Nanobody variants against Smittium D-aminoacyl-tRNA deacylase

Target, D-aminoacyl-tRNA deacylase: MRGILQKVNYAKVLENESTVLEIKEGVCVFVGISEKDVEKDVEYIAKKILGVRVFDHDSTSWKKSVFDCKKEVLCVPQVELLKEIKVGDQPEIPSPMAKGKAKNLYEKLIEKLSKLYDPTKVFSCEFGAKSDISMSNDGPVTIFLESQKATIIG

Starting nanobody, numbered sequentially: QVQLQESGGGLVQAGGSLRLSCAASGRTDSIKDMGWFRQAPGKEREFVAAITWSSGIAYDADSVKGRFAISRDNAKNTVYLQMNSLKPEDTAVYYCAAQENGYGRFRESSFDYWGQGTQVTVSS

A model of the two together, with the target as the first chain:
Amino acid sequence: MRGILQKVNYAKVLENESTVLEIKEGVCVFVGISEKDVEKDVEYIAKKILGVRVFDHDSTSWKKSVFDCKKEVLCVPQVELLKEIKVGDQPEIPSPMAKGKAKNLYEKLIEKLSKLYDPTKVFSCEFGAKSDISMSNDGPVTIFLESQKATIIG
Amino acid sequence: QVQLQESGGGLVQAGGSLRLSCAASGRTDSIKDMGWFRQAPGKEREFVAAITWSSGIAYDADSVKGRFAISRDNAKNTVYLQMNSLKPEDTAVYYCAAQENGYGRFRESSFDYWGQGTQVTVSS
Repeated sequence: MRGILQKVNYAKVLENESTVLEIKEGVCVFVGISEKDVEKDVEYIAKKILGVRVFDHDSTSWKKSVFDCKKEVLCVPQVELLKEIKVGDQPEIPSPMAKGKAKNLYEKLIEKLSKLYDPTKVFSCEFGAKSDISMSNDGPVTIFLESQKATIIG
Repeated sequence: QVQLQESGGGLVQAGGSLRLSCAASGRTDSIKDMGWFRQAPGKEREFVAAITWSSGIAYDADSVKGRFAISRDNAKNTVYLQMNSLKPEDTAVYYCAAQENGYGRFRESSFDYWGQGTQVTVSS
């Protein structure tokens, strides 16, 4: 399971030019579900989303997580994170998971986040829907997450 | 298109129990989540508990965790809030709410339908 975590001052989801979902300070996470993902990958990514230290405390950079700061989480399903660039610059997904299975695992990610954290501070875009997203990246700060490789922090 | 009717509120002594019910009618096939909010005098309305309609997964606020339990009966289109070990601080108007869309989770503004509320009063 792959993620792009971005620290935000705000993020908004728009439908028909109207804001239908908004978070304030927190993290916006784009999530790609790969064909081999299972519930263990969901648990890993959920814990990393909440635990990655990207917020400052006093004068110390990157000291606190979104969990520590009690800030908001917006998840966005993003199948393009699985794409590989082919000859001719065509992005392709080598081994896509069935949409129903991917949606099920994504929903389990949102449920896991909501159980581990404050359920009123966890938000998500609709799986498979076109999303119009406006955000203010604070930094910028952008962190890659990947559950199927032992991530060496450093 | 969805109507919500709460029942089961009333006066109870501290340490006592109440069970709230909320029956949904109308276009109930569109409901994704149902839940309970409460508003004490002079305070903002706050989240109490919610349950996912299809999977039955319950969520509760920290202030009521271990004391309140939300449940559902899909055949009756009804959710219940079992309130145990009641405290004077639990005194509020309790509102049933339902949402039909999305992953806006349990923020108050994400709920599309609201009941009229039922008063719960906990005496010391």

All structures were computed, so every effect on binding is a prediction, not a measurement.

Variant 1. Tyr103Phe/Arg107Trp changed the binder's CDR3, where Tyr103 had hydrogen-bonded to target Glu107 and Ser124, and Arg107 had salt-bridged target Glu72. The variant ranked far worse than the starting design. No reliable pose emerged, possibly because both a hydroxyl and a charge facing acidic partners were gone.

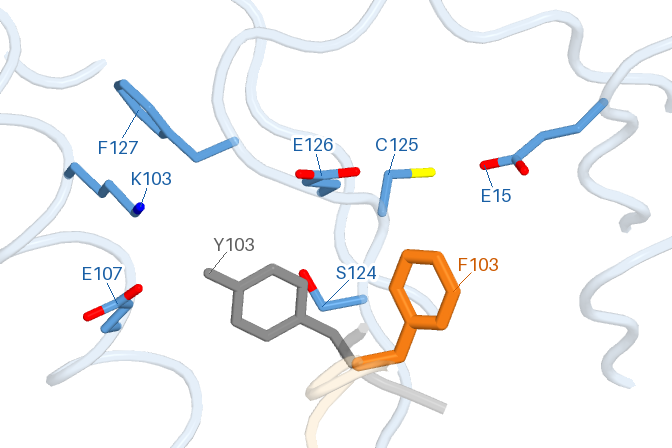
Tyr103Phe near target Glu107 and Ser124, with the old side chain gray, the new one orange and target residues blue. Dashes in these pictures mark polar contacts in a single prediction; only those that persist from model to model count as bonds in the text.

Variant 2. Thr52Ser/Gly102Trp replaced CDR2 and CDR3 residues that had no steady target contacts. The pair scored far above the start and became the working design. In a shifted pose, Ser52 hydrogen-bonded to target Glu111, while Trp102 lay against target Glu107, Ile110 and Glu111 and paired backbones with Ser124. The indole probably bridged helix and strand. Binder Lys32 also gained a salt bridge to target Glu107.

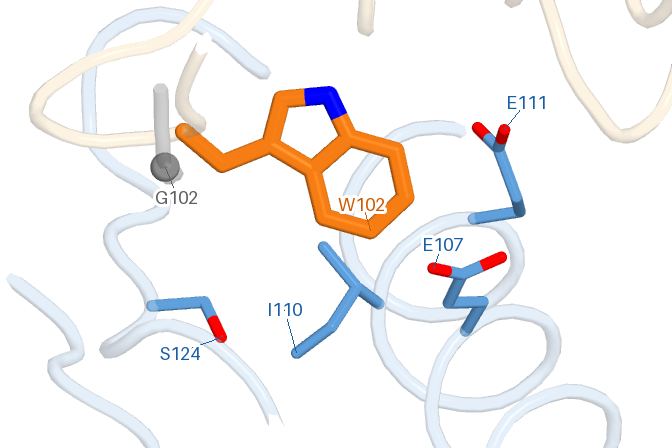
Gly102Trp beside target Glu107, Ile110, Glu111 and Ser124.

Variant 3. Ser54Thr/Ile57Arg/Arg105Ala altered Ser54, hydrogen-bonded to target Glu107; Ile57, resting on target Glu111 and Lys115; and Arg105, bonded to target Glu111 and Ser114. It was predicted to destabilize the complex severely, and no dependable pose resulted. Losing the Arg105 salt bridge, or bringing Arg57 near target Lys115, could explain this.

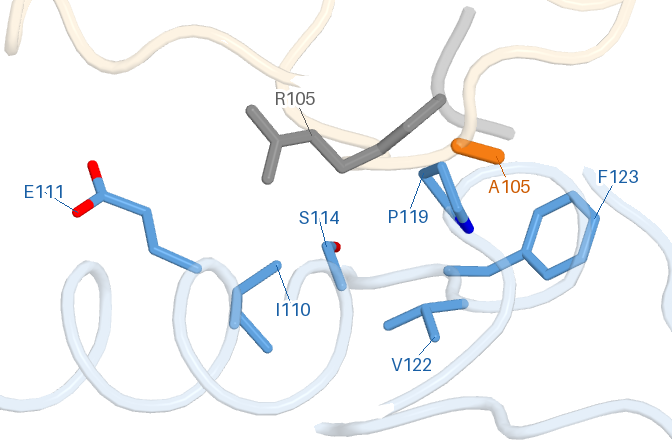
Arg105Ala near target Glu111, Ser114 and Pro119.

Variant 4. Trp102Lys/Tyr103Pro replaced the indole spanning the target's helix and strand, and a tyrosine now lying on target Val20 and Leu21. This ranked far below the working design. The binder docked differently, with Lys102 only grazing target Glu126 and Pro103 against target Glu107. Neither seemed able to replace the broad aromatic surfaces.

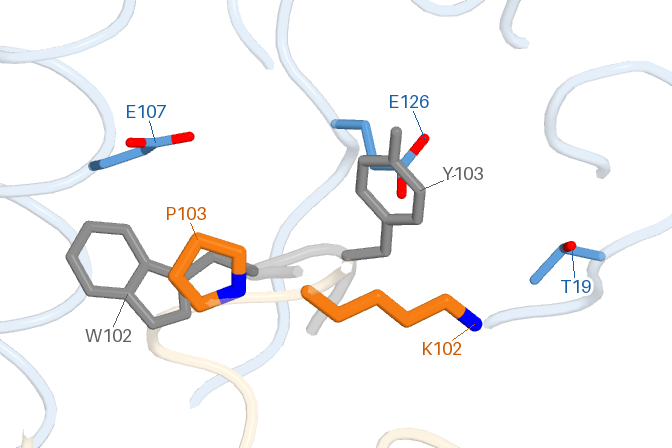
Trp102Lys/Tyr103Pro with target Thr19, Glu107 and Glu126.

Variant 5. Lys32His/Ser52Lys changed CDR1's salt bridge to target Glu107, which lay near target Lys103, and the serine bonded to target Glu111. The combination was predicted to be highly damaging. Its placement was uncertain; mostly neutral histidine would weaken the salt bridge, and lysine may have been too long for position 52.

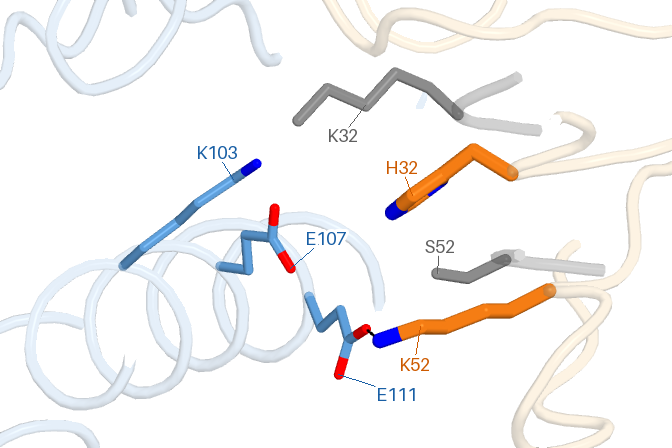
Lys32His/Ser52Lys near target Lys103, Glu107 and Glu111.

Variant 6. Ser55Leu/Ala58Glu/Arg107Lys involved Ser55, hydrogen-bonded to target Glu111; Ala58, whose backbone bonded to target Lys115; and Arg107, bonded to target Glu72 and Thr120. It ranked better and became the working design. Leu55 settled against target Glu107 and Lys108, Glu58 kept the backbone bond, and Lys107 retained only packing on target Thr120. Covering the helix side chains' aliphatic stems may have outweighed the lost polar bonds.

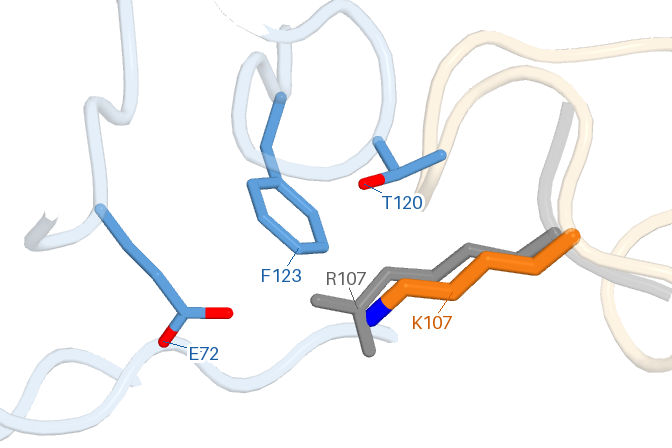
Arg107Lys near target Glu72, Thr120 and Phe123.

Variant 7. Ser52Lys/Arg105Gln exchanged two partners of target Glu111, one hydrogen-bonded and one salt-bridged. The variant scored far below the working design and lacked a credible pose. Glutamine could not supply arginine's charge, and the lysine apparently did not compensate.

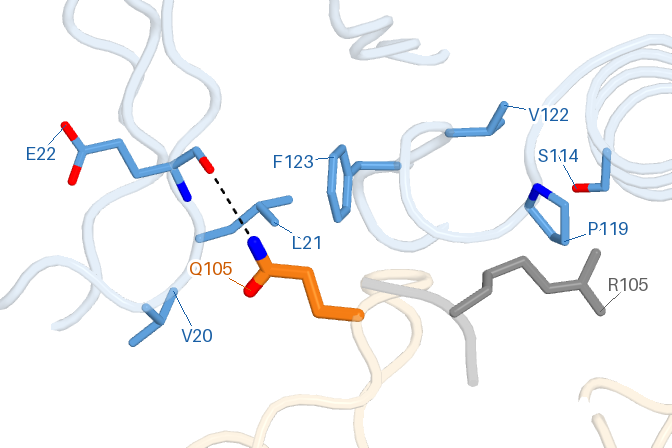
Arg105Gln near target Ser114, Pro119 and Val122.

Variant 8. Leu55Ser/Trp102Gly restored two starting residues in place of a leucine on target Glu107 and Lys108 and the bridging indole. It ranked much worse. Ser55 scarcely reached target Glu111, Gly102 made no lasting contact, and binder Ser52 and Ser54 lost their hydrogen bonds. Since serine at 55 had served in variant 2, the missing tryptophan was the likelier cause.

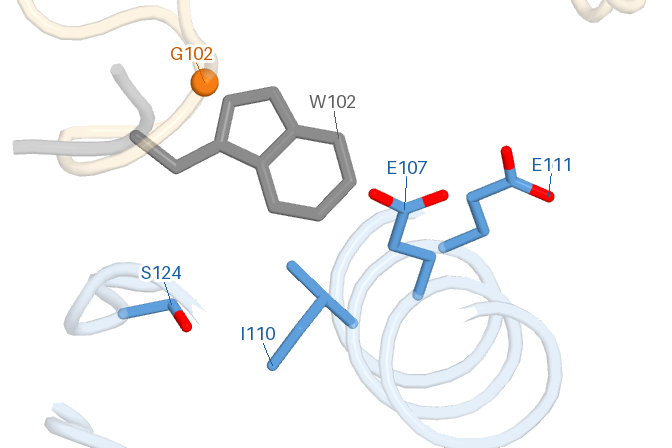
Trp102Gly beside target Glu107, Ile110, Glu111 and Ser124.

Variant 9. Leu55Tyr/Phe106His changed the leucine on target Glu107 and Lys108 and a ring resting on target Pro119. The pair was predicted to be tolerated, ranking about level, and was not adopted. His106 still met the proline. Tyr55 hydrogen-bonded to target Glu107 while binder Ser54 lost its bond there, perhaps an even trade.

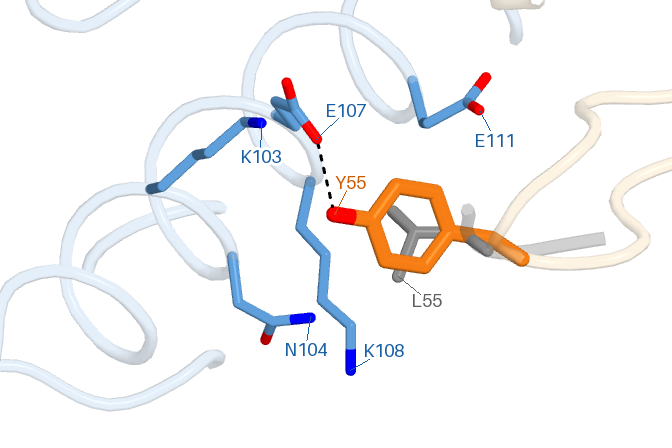
Leu55Tyr near target Glu107, Lys108 and Glu111.

Variant 10. Ser54Met/Ile57Thr/Tyr59Phe altered CDR2, where Ser54 bonded to target Glu107, Ile57 touched target Glu111 and Lys115, and Tyr59 bonded to target Glu111. It scored below the working design. Met54 and Thr57 made only marginal contact, while Phe59 stayed on the helix without a hydrogen bond. Losing the hydroxyls at 54 and 59 plausibly contributed.

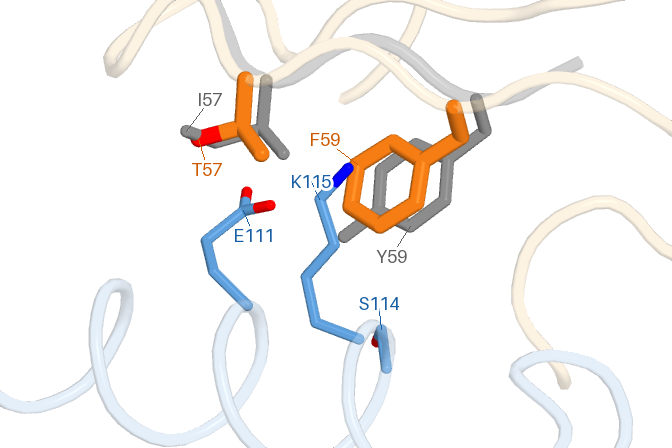
Ile57Thr/Tyr59Phe beside target Glu111, Ser114 and Lys115.

Variant 11. Arg105Asp/Phe106Leu replaced two residues lying on target Pro119, the arginine also bonding to target Glu111 and Ser114. It was predicted to destabilize the complex greatly. No pose was convincing, consistent with repulsion between the new aspartate and target Glu111.

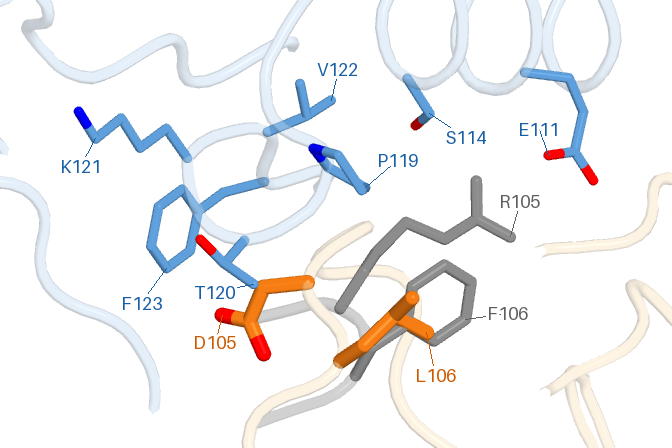
Arg105Asp/Phe106Leu near target Glu111, Ser114 and Pro119.

Variant 12. Tyr59Phe/Arg105Ser changed two side chains that bonded to target Glu111 and touched Ser114. The result ranked far worse. Phe59 lay on target Ser114, Lys115 and Pro119, while Ser105 bonded to the target Val122 backbone and touched Phe123. Neither engaged the glutamate, and Trp102 lost its backbone pairing with target Ser124, so the new contacts were probably poor substitutes.

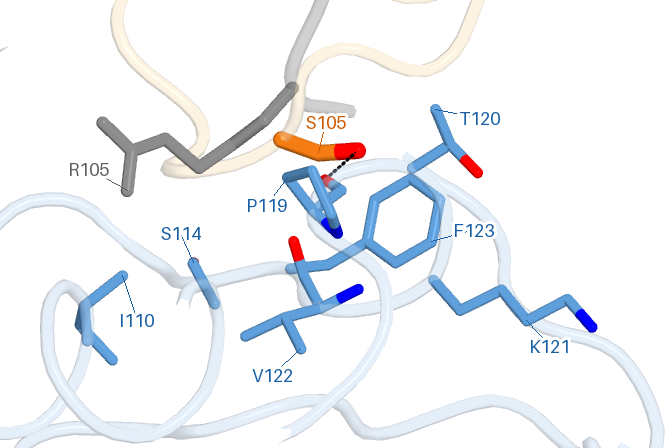
Arg105Ser near target Ser114, Val122 and Phe123.

Variant 13. Ile57Val/Tyr103Lys replaced an isoleucine on target Glu111 and Lys115 and a tyrosine contacting target Glu15, Val20 and Leu21. The pair was predicted to be advantageous and became the working design. Val57 still touched target Glu111, and Lys103 lay on target Phe123. Binder Gly104 and Arg105 gained backbone bonds to target Val122 and Pro119, respectively, suggesting that CDR3 fitted more closely along the strand and adjoining loop.

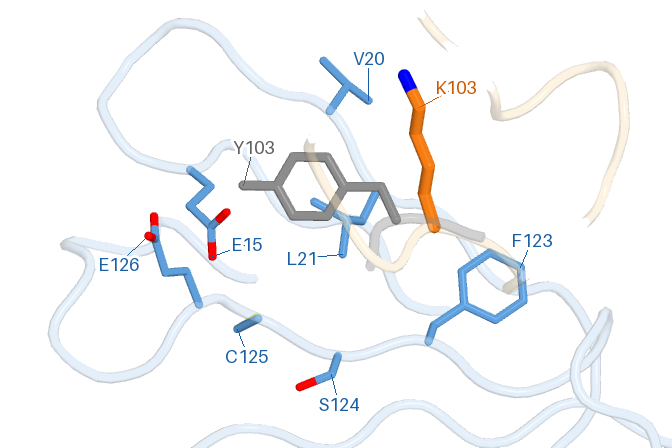
Tyr103Lys near target Glu15, Val20, Leu21 and Phe123.

Variant 14. Arg105Ser/Phe106Leu again changed the residues over target Pro119, with Arg105 now also pairing backbones with target Pro119, Thr120 and Val122. It scored far below the working design and could not be placed reliably. Serine could in principle keep backbone bonds, but not the salt bridge to target Glu111.

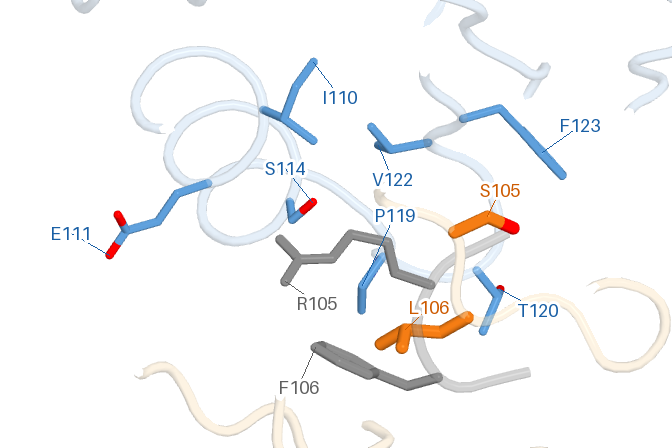
Arg105Ser/Phe106Leu near target Glu111, Pro119 and Val122.

Variant 15. Tyr59Phe/Gly104Leu altered a tyrosine bonded to both side chain and backbone of target Glu111, and the glycine paired with target Val122. The mutations were predicted to be severely damaging, leaving no trustworthy pose. Beyond the lost hydroxyl, leucine may have crowded the backbone pairing.

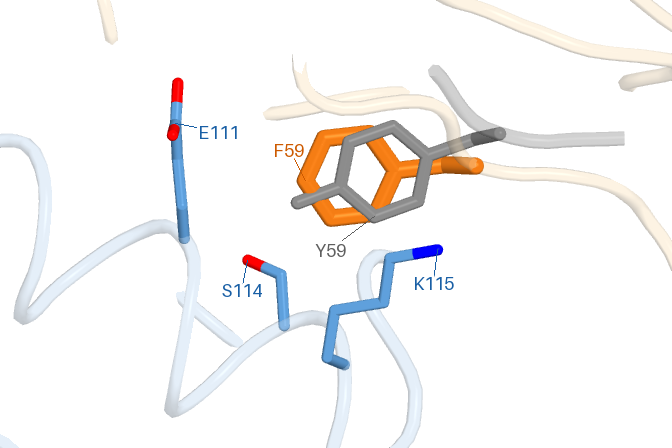
Tyr59Phe beside target Glu111, Ser114 and Lys115.

Variant 16. Tyr59Ala/Lys103Phe/Gly104Tyr changed the binder's contacts with target Glu111, Phe123 and Val122, respectively. It ranked far worse, with the docking unresolved. Alanine removed both ring and hydroxyl from the helix, and tyrosine was probably too bulky at 104.

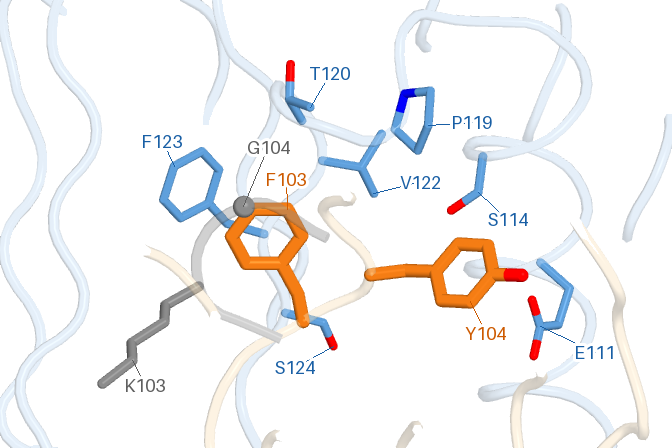
Lys103Phe/Gly104Tyr near target Val122, Phe123 and Ser124.

Variant 17. Ser52Leu/Leu55Trp enlarged the serine bonded to target Glu111 and the leucine on target Glu107 and Lys108. A large destabilization of the complex was predicted, and no clear pose emerged. Because position 55 had accepted tyrosine, the bulkier, nonpolar residue at 52 was the stronger suspect.

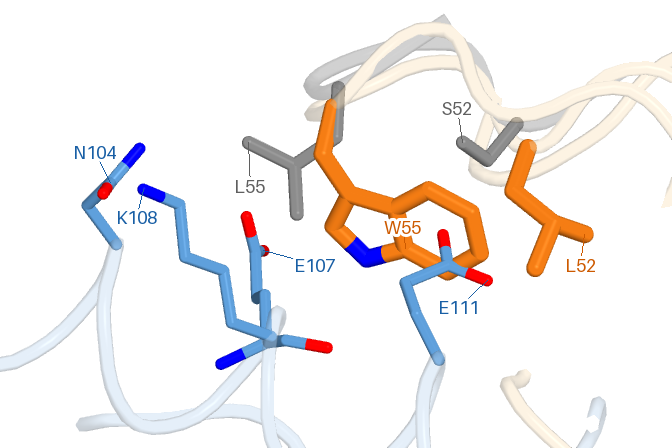
Ser52Leu/Leu55Trp near target Glu107, Lys108 and Glu111.

Variant 18. Ser52Asp/Val57Leu/Tyr59Phe changed three residues touching target Glu111, two through hydrogen bonds. It scored far below the working design, without a reliable pose. Removing both hydroxyls and adding a negative charge probably disfavored that glutamate.

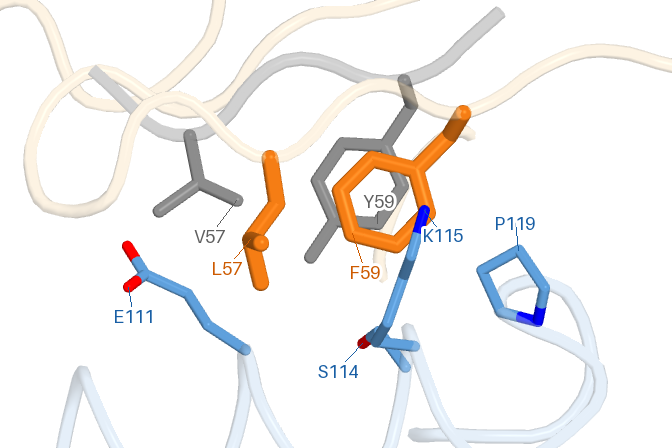
Val57Leu/Tyr59Phe near target Glu111, Ser114 and Lys115.

The best design was variant 13, which ranked far better than the start and had a confidently predicted interface. It carried Thr52Ser/Ser55Leu/Ile57Val/Ala58Glu/Gly102Trp/Tyr103Lys/Arg107Lys.

Final sequence: QVQLQESGGGLVQAGGSLRLSCAASGRTDSIKDMGWFRQAPGKEREFVAAISWSLGVEYDADSVKGRFAISRDNAKNTVYLQMNSLKPEDTAVYYCAAQENWKGRFKESSFDYWGQGTQVTVSS

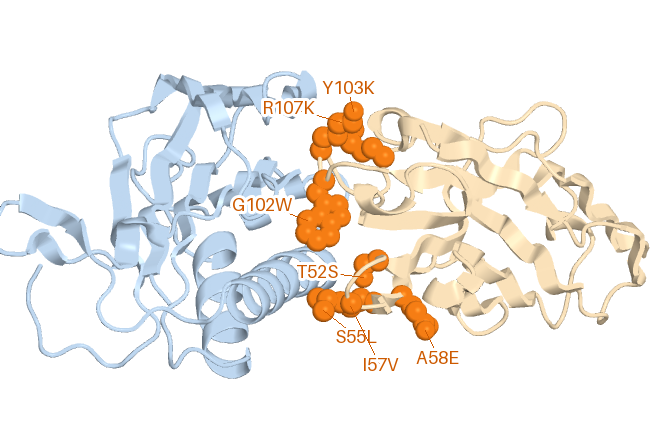
The final complex, with the target pale blue, the binder pale orange and side chains differing from the start as orange spheres.

The predictions favored a binder that meets the target helix's acidic residues with hydroxyls and positive charges: Ser52, Tyr59 and Arg105 for target Glu111, and Lys32 and Ser54 for target Glu107. They also favored tryptophan at binder 102 between helix and strand, leucine or tyrosine at 55, and a small aliphatic residue at 57. Along target Pro119 to Ser124, CDR3 backbone pairing appeared valuable, with glycine at 104, lysine at 103 against target Phe123, and a ring at 106 over the proline.

The predictions disfavored long or acidic residues at binder 52, bulk at 104, and any tested replacement of Tyr59, Trp102 or Arg105. Every variant combined mutations, so these preferences for single positions remain inferences.